Client: The target is a DUF6891 domain-containing protein from Rothia: MTTSFTDKKAVTTVSPEARDAWFKWQLTPPVPTSWELPEEAREDFEDAIMLLLLTGEDASEYADYLNDCLEEFLGESQVKGDFYHDIEQYAQKVVRERRALAERLGVTGDSGNLAAAFADLEAHGVLARGKFSCCGTCASAEIWDEREGSDRWKGYIYYHQQDAENLAESGSTYIGFGSFEAYPSDEEAWKKLSDEQRAAVTRKHEELSLALMLDTVIPTLERYGIKVTWNGSYDTRPRLDNVEVYEIP

The starting design is a 90-residue minibinder: MTDEEILEEMIDDLQEILDEVIETSEENGGELSEEQLEEFNDELKKVAKKYGYPGVSVDYEEYTNPAPAFIRDMKELIKYLKRFLEKEEQ

Structure prediction before any mutation:
Amino acid sequence: MTTSFTDKKAVTTVSPEARDAWFKWQLTPPVPTSWELPEEAREDFEDAIMLLLLTGEDASEYADYLNDCLEEFLGESQVKGDFYHDIEQYAQKVVRERRALAERLGVTGDSGNLAAAFADLEAHGVLARGKFSCCGTCASAEIWDEREGSDRWKGYIYYHQQDAENLAESGSTYIGFGSFEAYPSDEEAWKKLSDEQRAAVTRKHEELSLALMLDTVIPTLERYGIKVTWNGSYDTRPRLDNVEVYEIP
Amino acid sequence: MTDEEILEEMIDDLQEILDEVIETSEENGGELSEEQLEEFNDELKKVAKKYGYPGVSVDYEEYTNPAPAFIRDMKELIKYLKRFLEKEEQ
């Protein structure tokens, strides 16, 4: 079913009030005053916790990261043994409270305009992945395996883990993209091509990738209120702004 | 050539690029010029396209310190590809 910009698909709507509660959340429980952190260390610790929460990282990732954050300010003797365990317990508590906030606000991973746009893109044959791989180099190779042998996919978009951090902080990210259509579906077909044929396939791939973005991806993203800035080059990742993503730890 | 032999060849070609990147970076005090980054990235793109992986490159403009990031990203790609080689041998 095709929808116009004025007939945007229904998504799990997050009210402006819930959005503010989610993104302006005060750490609960607050960082214990009994830890007597210097102000700079407390600010860095609080910022680190919020980034991990906003990117939906599991509690098991927190203690080592937070311990490393604090060792610079508190010295090794204060961040060993029982204090490390206290950091671990604090991380678990704050994740539980963040999850409880999600439940109270009715926020899920399907909330917001990016999840809705990704679902619409996949319904039209564009494979869409968030927080995919460690970086663009690996993601651009790994995404080809996400087809899992299916011929339903005409192309792809993704953002990777580092993009997810920028997205959490700013509502902005870059995306990678490409067409699947010019390339043979299997390696044996690719191996049979001459060098001249492979060059022609590569040129067609770039043409189809640009067409995918201009004809399908960008219009869909814009229907969901996402601003797209792009110079039209295959070698440049488009920038998305006004992205609203809800990651649940 | 078998699929395993082709993958081994790709990994070897990528490792050769990575070795040159590392050597050049060490000669330049851990840095790479923008021209060097562009040239190495063009080599990476060419190898990846040869083996059917269009779009593989390093987004070095997005990193504050691009030389170590270039090296790390290539190491991760090679590590990823090696996992497929190990699975096919089993």
């Amino acid at each position: 079913m095709t929808t116009s910009f004025t007939d945007k698909k229904a998504v799990t709507t997050v009210s402006p009030e819930a959005r503010d509660a989610w993104f302006k959340w005060q750490l609960t429980p607050p960082v214990p005053t009994s830890w007597e952190l210097p102000e700079e260390a407390r600010e860095d610790f609080e910022d680190a916790i919020m980034l991990l929460l906003l990117t939906g990282e599991d509690a098991s990732e927190y203690a080592d990261y937070l311990n490393d954050c604090l060792e610079e300010f508190l010295g090794e003797s204060q961040v060993k043994g029982d204090f490390y365990h206290d950091i671990e317990q604090y991380a678990q508590k704050v994740v539980r409270e963040r999850r409880a906030l999600a439940e109270r606000l009715g926020v899920t991973g399907d909330s917001g305009n990016l999840a809705a746009a990704f679902a619409d893109l996949e319904a039209h044959g564009v494979l869409a992945r968030g927080k995919f791989s460690c970086c663009g180099t690996c993601a651009s190779a790994e995404i080809w395996d996400e087809r899992e042998g299916s011929d339903r996919w005409k192309g792809y978009i993704y953002y990777h883990q580092q993009d997810a951090e920028n997205l959490a902080e700013s509502g902005s990210t870059y995306i990678g993209f490409g067409s699947f259509e010019a390339y043979p579906s299997d390696e044996e077909a690719w191996k049979k091509l001459s060098d001249e044929q492979r060059a022609a396939v590569t040129r067609k791939h770039e043409e189809l990738s640009l067409a995918l973005m201009l004809d399908t991806v960008i219009p869909t993203l814009e229907r969901y209120g996402i601003k797209v800035t792009w110079n039209g080059s295959y070698d440049t990742r488009p920038r998305l702004d006004n992205v609203e993503v809800y990651e649940i730890p | 050539m078998t699929d395993e032999e082709i993958l081994e060849e790709m990994i070897d070609d990528l490792q050769e690029i990575l070795d040159e990147v590392i050597e050049t970076s060490e000669e330049n005090g851990g840095e790479l010029s923008e021209e060097q980054l562009e040239e190495f990235n063009d080599e990476l793109k060419k190898v990846a396209k040869k083996y059917g992986y269009p779009g593989v490159s390093v987004d070095y403009e997005e990193y504050t310190n691009p030389a170590p990031a270039f090296i790390r990203d290539m190491k991760e790609l090679i590590k990823y590809l090696k996992r497929f080689l190990e699975k096919e041998e089993q």

How does it sit?

Consultant: The structures and binding effects here, however believable, are computed rather than measured. The binder's loop after helix 2 runs across target Thr137, Ser140, Ala141 and Trp144. Helix 3 lies along the target from Cys134 to Asp145, while helices 1 and 2 meet target Lys191 and Trp190.

Client: What does K50D do?

Consultant: Binder Lys50, in helix 2, hydrogen-bonds through its backbone to target Trp190. Predicted binding is about the same, so the starting design remains the current lead. Aspartate keeps that bond, which presumably needs no particular side chain.

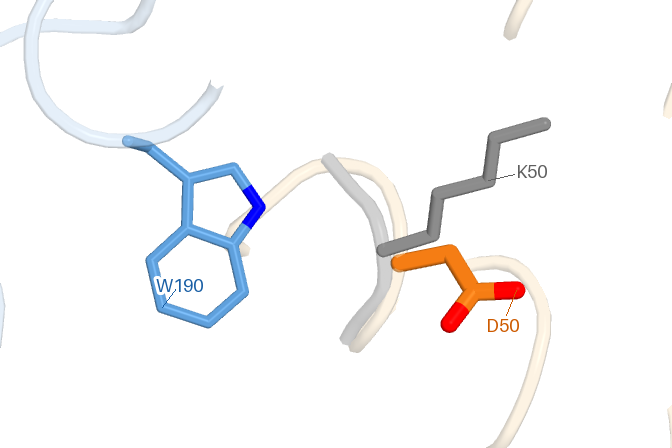
K50D beside target Trp190, with the old side chain gray, the new one orange and the target blue. The close-ups each come from a single predicted structure, whose polar contacts are dashed; the text follows the consensus of the predictions, so the two can differ.

Client: And G55K?

Consultant: The backbone of binder Gly55, in the loop, hydrogen-bonds to target Ser140 and Tyr234. This variant is a far better predicted binder and becomes the current lead. Lysine rests against Tyr234 and bonds to its backbone, so added reach probably helps. Binder Tyr53 and Phe84 also gain contacts, while binder Lys49 and Asp59 lose salt bridges.

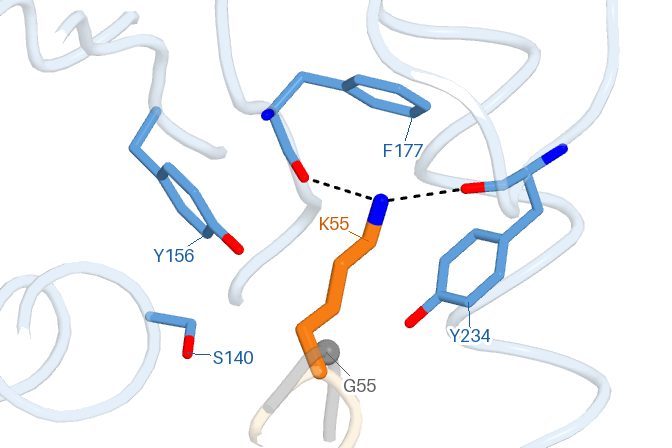
G55K with target Ser140, Tyr156, Phe177 and Tyr234.

Client: What about adding D12E?

Consultant: Binder Asp12, in helix 1, has no lasting contact with the target. The change is computed to be strongly unfavorable. Glutamate finds no steady partner either, so the contacts don't explain it.

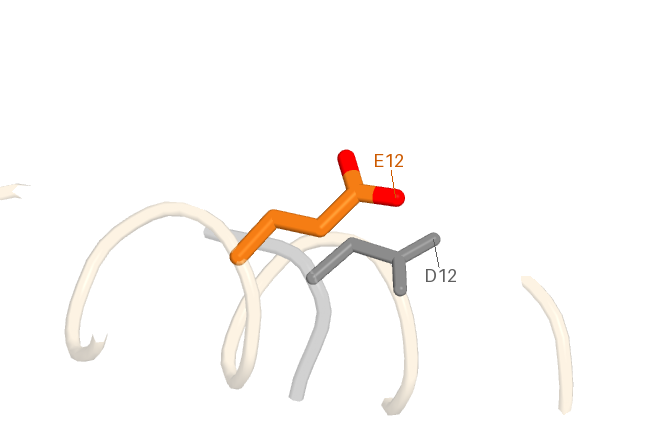
D12E, with no target residue near enough to draw.

Client: How does V56A+E76G fare?

Consultant: Binder Val56, in the loop, sits against target Ser140 and Ala141, and Glu76, in helix 3, against target Cys134. The modelled interaction gets much weaker, and the binder cannot be placed reliably. Lost packing is a plausible cause, but neither change can be blamed alone.

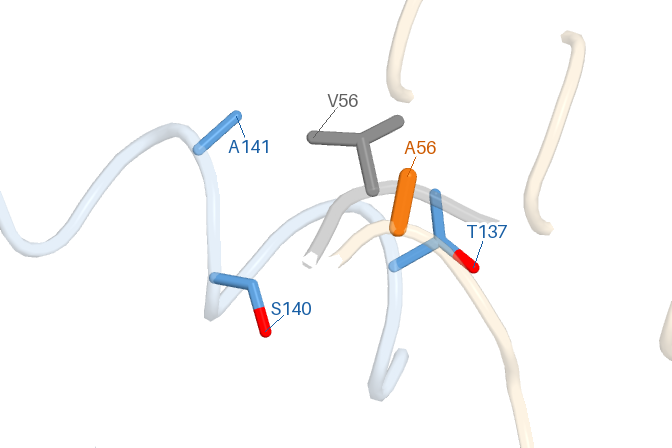
V56A with target Thr137, Ser140 and Ala141.

Client: And E76F?

Consultant: This replaces the same binder glutamate beside target Cys134, and gives a far poorer predicted binder. Phenylalanine still touches Cys134, so the contacts offer no clear reason. The position may prefer a polar side chain.

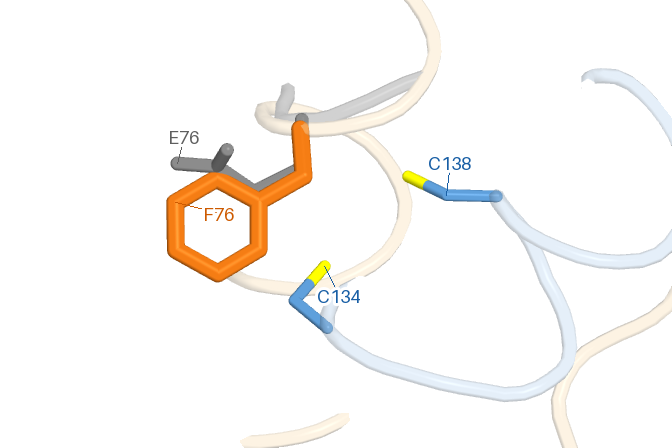
E76F with target Cys134 and Cys138.

Client: What happens with M1H?

Consultant: Met1, at the binder's tip, only grazes target Glu188 and Lys191. The change is computed to be highly unfavorable, leaving no dependable pose. Such faint contacts don't account for so large an effect.

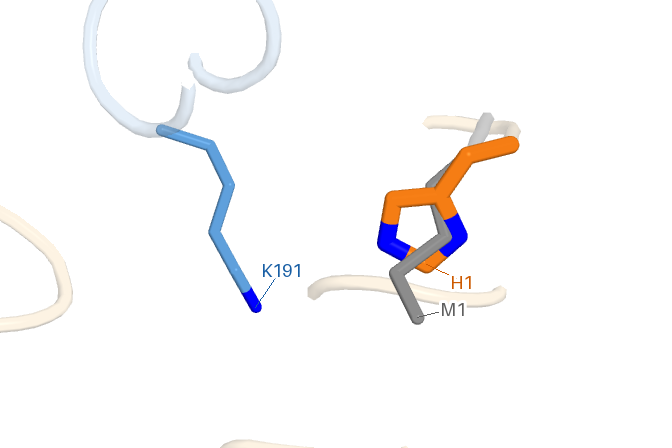
M1H laid onto the current lead's pose, near target Lys191.

Client: And with D73F?

Consultant: Binder Asp73, in helix 3, rests on target Cys135. The modelled interaction weakens sharply, and the binder's placement becomes uncertain. An aromatic ring may be too bulky for the space aspartate occupies.

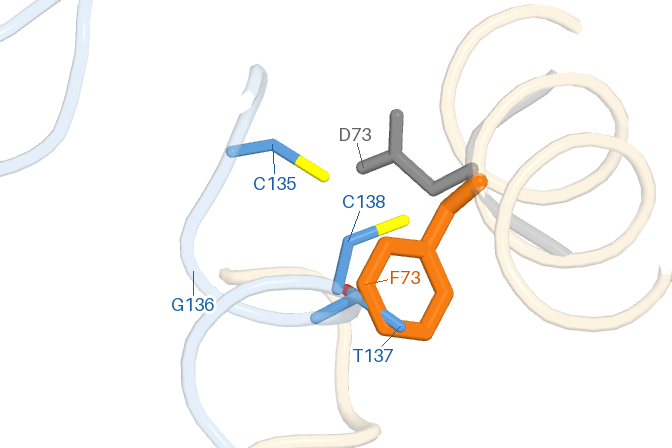
D73F laid onto the current lead's pose, with target Cys135, Gly136, Thr137 and Cys138.

Client: What does G52M+F84K give?

Consultant: Binder Gly52, in the loop, brushes target Tyr183 and Trp190, while Phe84, in helix 3, lies against target Asp145. The pair makes a better predicted binder and joins G55K in the current lead. Methionine spreads over target Tyr183, Pro184, Asp186 and Trp190, and lysine forms a salt bridge with Asp145. From this variant alone, either could be responsible.

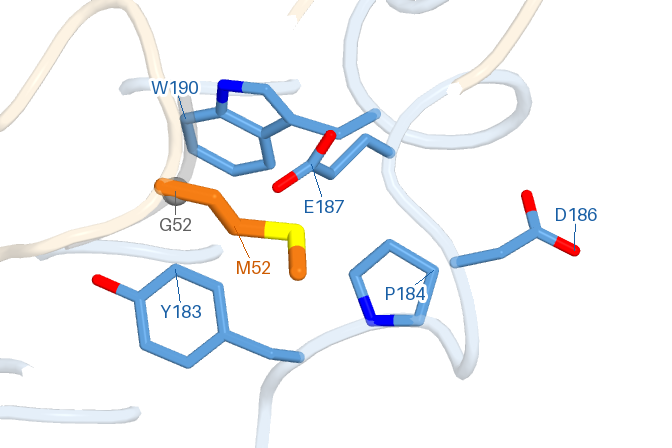
G52M with target Tyr183, Pro184, Asp186, Glu187 and Trp190.

Client: How about D59E?

Consultant: Asp59, in the binder's loop, just reaches target Arg237. Predicted binding hardly moves, and the current lead stays. The longer glutamate makes a salt bridge with Arg237, whose benefit may be offset by the cost of restraining a flexible side chain.

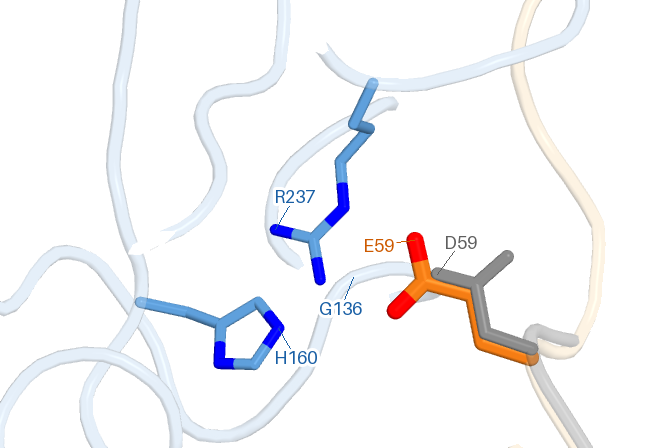
D59E with target Gly136, His160 and Arg237.

Client: And M52G?

Consultant: This removes the binder methionine covering target Tyr183, Pro184, Asp186 and Trp190. The modelled interaction gets stronger, making this the current lead. Glycine again makes only faint contact, so methionine's extra packing was no advantage, perhaps because the loop favors glycine's flexibility. The variant differs from the G55K design only by F84K, which therefore earns the credit for the pair's gain, probably through its salt bridge.

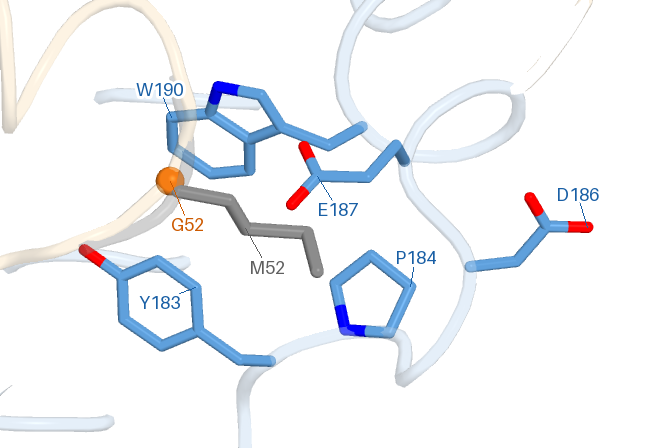
M52G with target Tyr183, Pro184, Asp186, Glu187 and Trp190.

Client: What of T2S+Y53L?

Consultant: Binder Thr2, near the chain's start, skims target Glu188. Tyr53, in the binder's loop, lies against target Ala141 and Trp144 and hydrogen-bonds to Glu187. Together the changes are computed to be very unfavorable. Serine has no steady contact, and leucine keeps the packing without the hydrogen bond. Binder Asp3 and Lys55 also lose bonds to target Glu188 and Phe177, respectively. Tyrosine's hydroxyl may matter, though the two changes aren't separated.

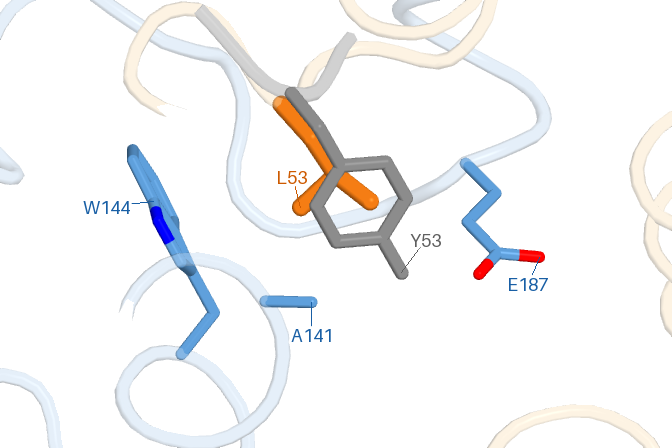
Y53L with target Ala141, Trp144 and Glu187.

Client: What does V58S do?

Consultant: Val58, in the binder's loop, lightly touches target Thr137. The variant is a poorer predicted binder. Serine touches Thr137 just as lightly, and binder Tyr63 gains contact with target Gln162. However, binder Lys55 loses its bond to target Phe177, and binder Glu88 nears the similarly charged target Glu187. Valine may help hold the loop in position.

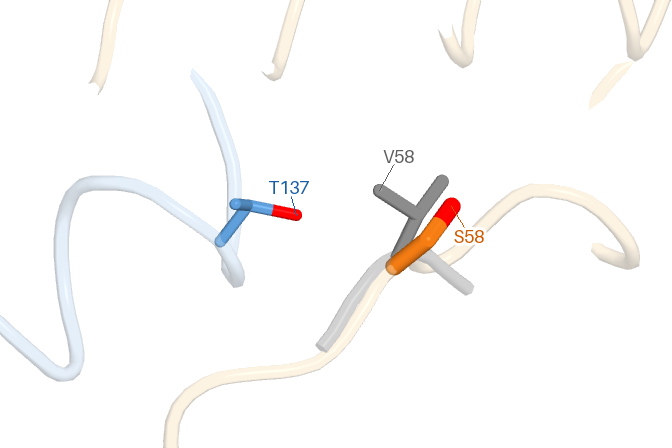
V58S beside target Thr137.

Client: And Y51L?

Consultant: Binder Tyr51, in helix 2, makes glancing contact with target Glu187, Trp190 and Lys191. Here the modelled interaction gets far weaker. Leucine grazes only Trp190, and binder Asp3 loses its hydrogen bonds to target Glu188. That suggests the ring helps position helix 1.

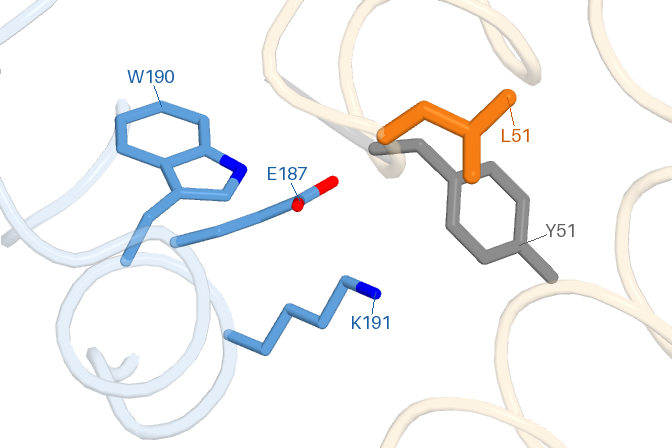
Y51L with target Glu187, Trp190 and Lys191.

Client: How does K55V compare?

Consultant: In the current lead, binder Lys55 bonds to the backbones of target Phe177 and Tyr234 and leans on Tyr234. Valine makes a much poorer predicted binder, with no trustworthy pose. Its short side chain cannot make those bonds, and its branching may crowd a spot that accommodates glycine or slender lysine.

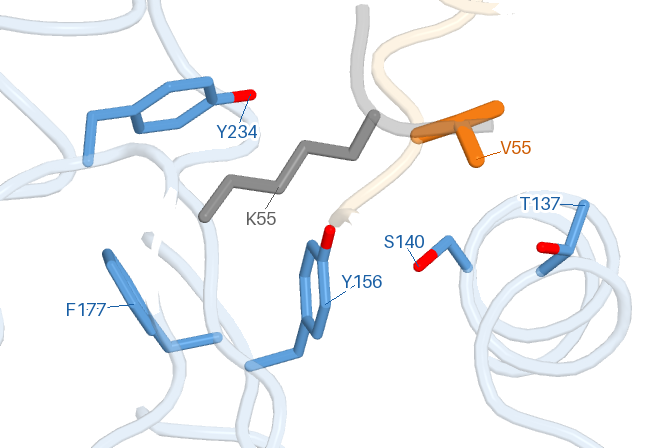
K55V with target Thr137, Ser140, Tyr156, Phe177 and Tyr234.

Client: What about L77S?

Consultant: Binder Leu77, in helix 3, presses against target Thr137. The change is computed to be strongly unfavorable, and no convincing arrangement of the complex emerges. Small, polar serine probably leaves a gap in the hydrophobic packing.

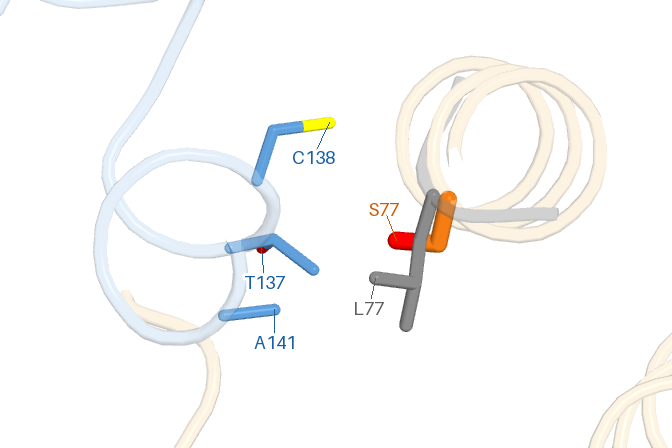
L77S laid onto the current lead's pose, with target Thr137, Cys138 and Ala141.

Client: And Y80A?

Consultant: Binder Tyr80, in helix 3, covers target Ala141 and Glu142 and hydrogen-bonds to Asp145. The modelled interaction is essentially unchanged, so the current lead stands. Alanine still touches Glu142, binder Arg83 gains a salt bridge to it, and binder Leu77 picks up target Cys138. These contacts may compensate for the missing ring.

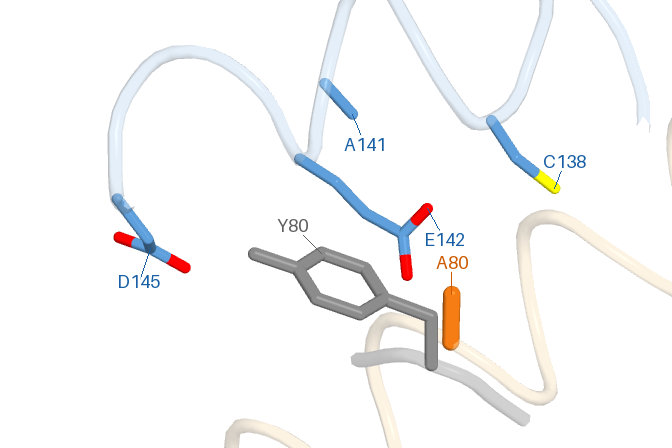
Y80A with target Cys138, Ala141, Glu142 and Asp145.

Client: Which design comes out best overall?

Consultant: G55K+F84K, a far better predicted binder than the start, with a confidently modelled interface: MTDEEILEEMIDDLQEILDEVIETSEENGGELSEEQLEEFNDELKKVAKKYGYPKVSVDYEEYTNPAPAFIRDMKELIKYLKRKLEKEEQ

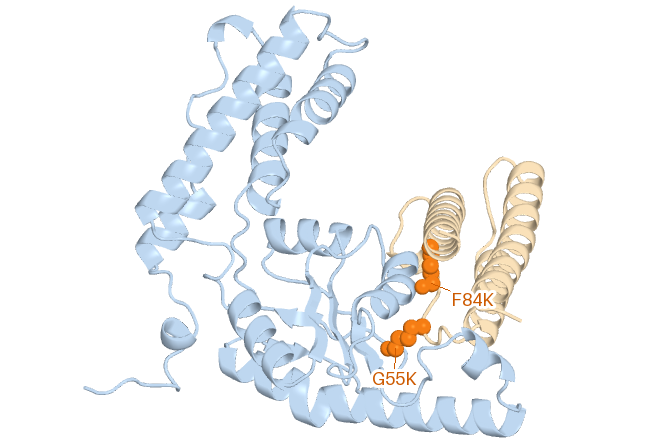
The final complex, with the target pale blue, the binder pale orange and the G55K and F84K side chains as orange spheres.

Client: So what does this target want from a binder?

Consultant: The predictions favor two lysines on the binder: one at 55, long enough to reach the backbones of target Phe177 and Tyr234, and one at 84, facing negatively charged target Asp145. Around them they favor glycine at binder position 52, tyrosine at 51, valine at 58 and hydrophobic Leu77 against target Thr137. Binder Tyr53 and Val56 also appear to carry the interface, though each changes only as part of a pair. Binder positions 50, 59 and 80 tolerate the replacements tried.

The predictions argue against phenylalanine at binder positions 73 and 76, valine at 55 and serine at 58 or 77. They also favor leaving binder Met1 and Asp12 alone, for unexplained reasons. Extra contact is no guarantee of stronger predicted binding, and a residue that scarcely meets the target can still matter.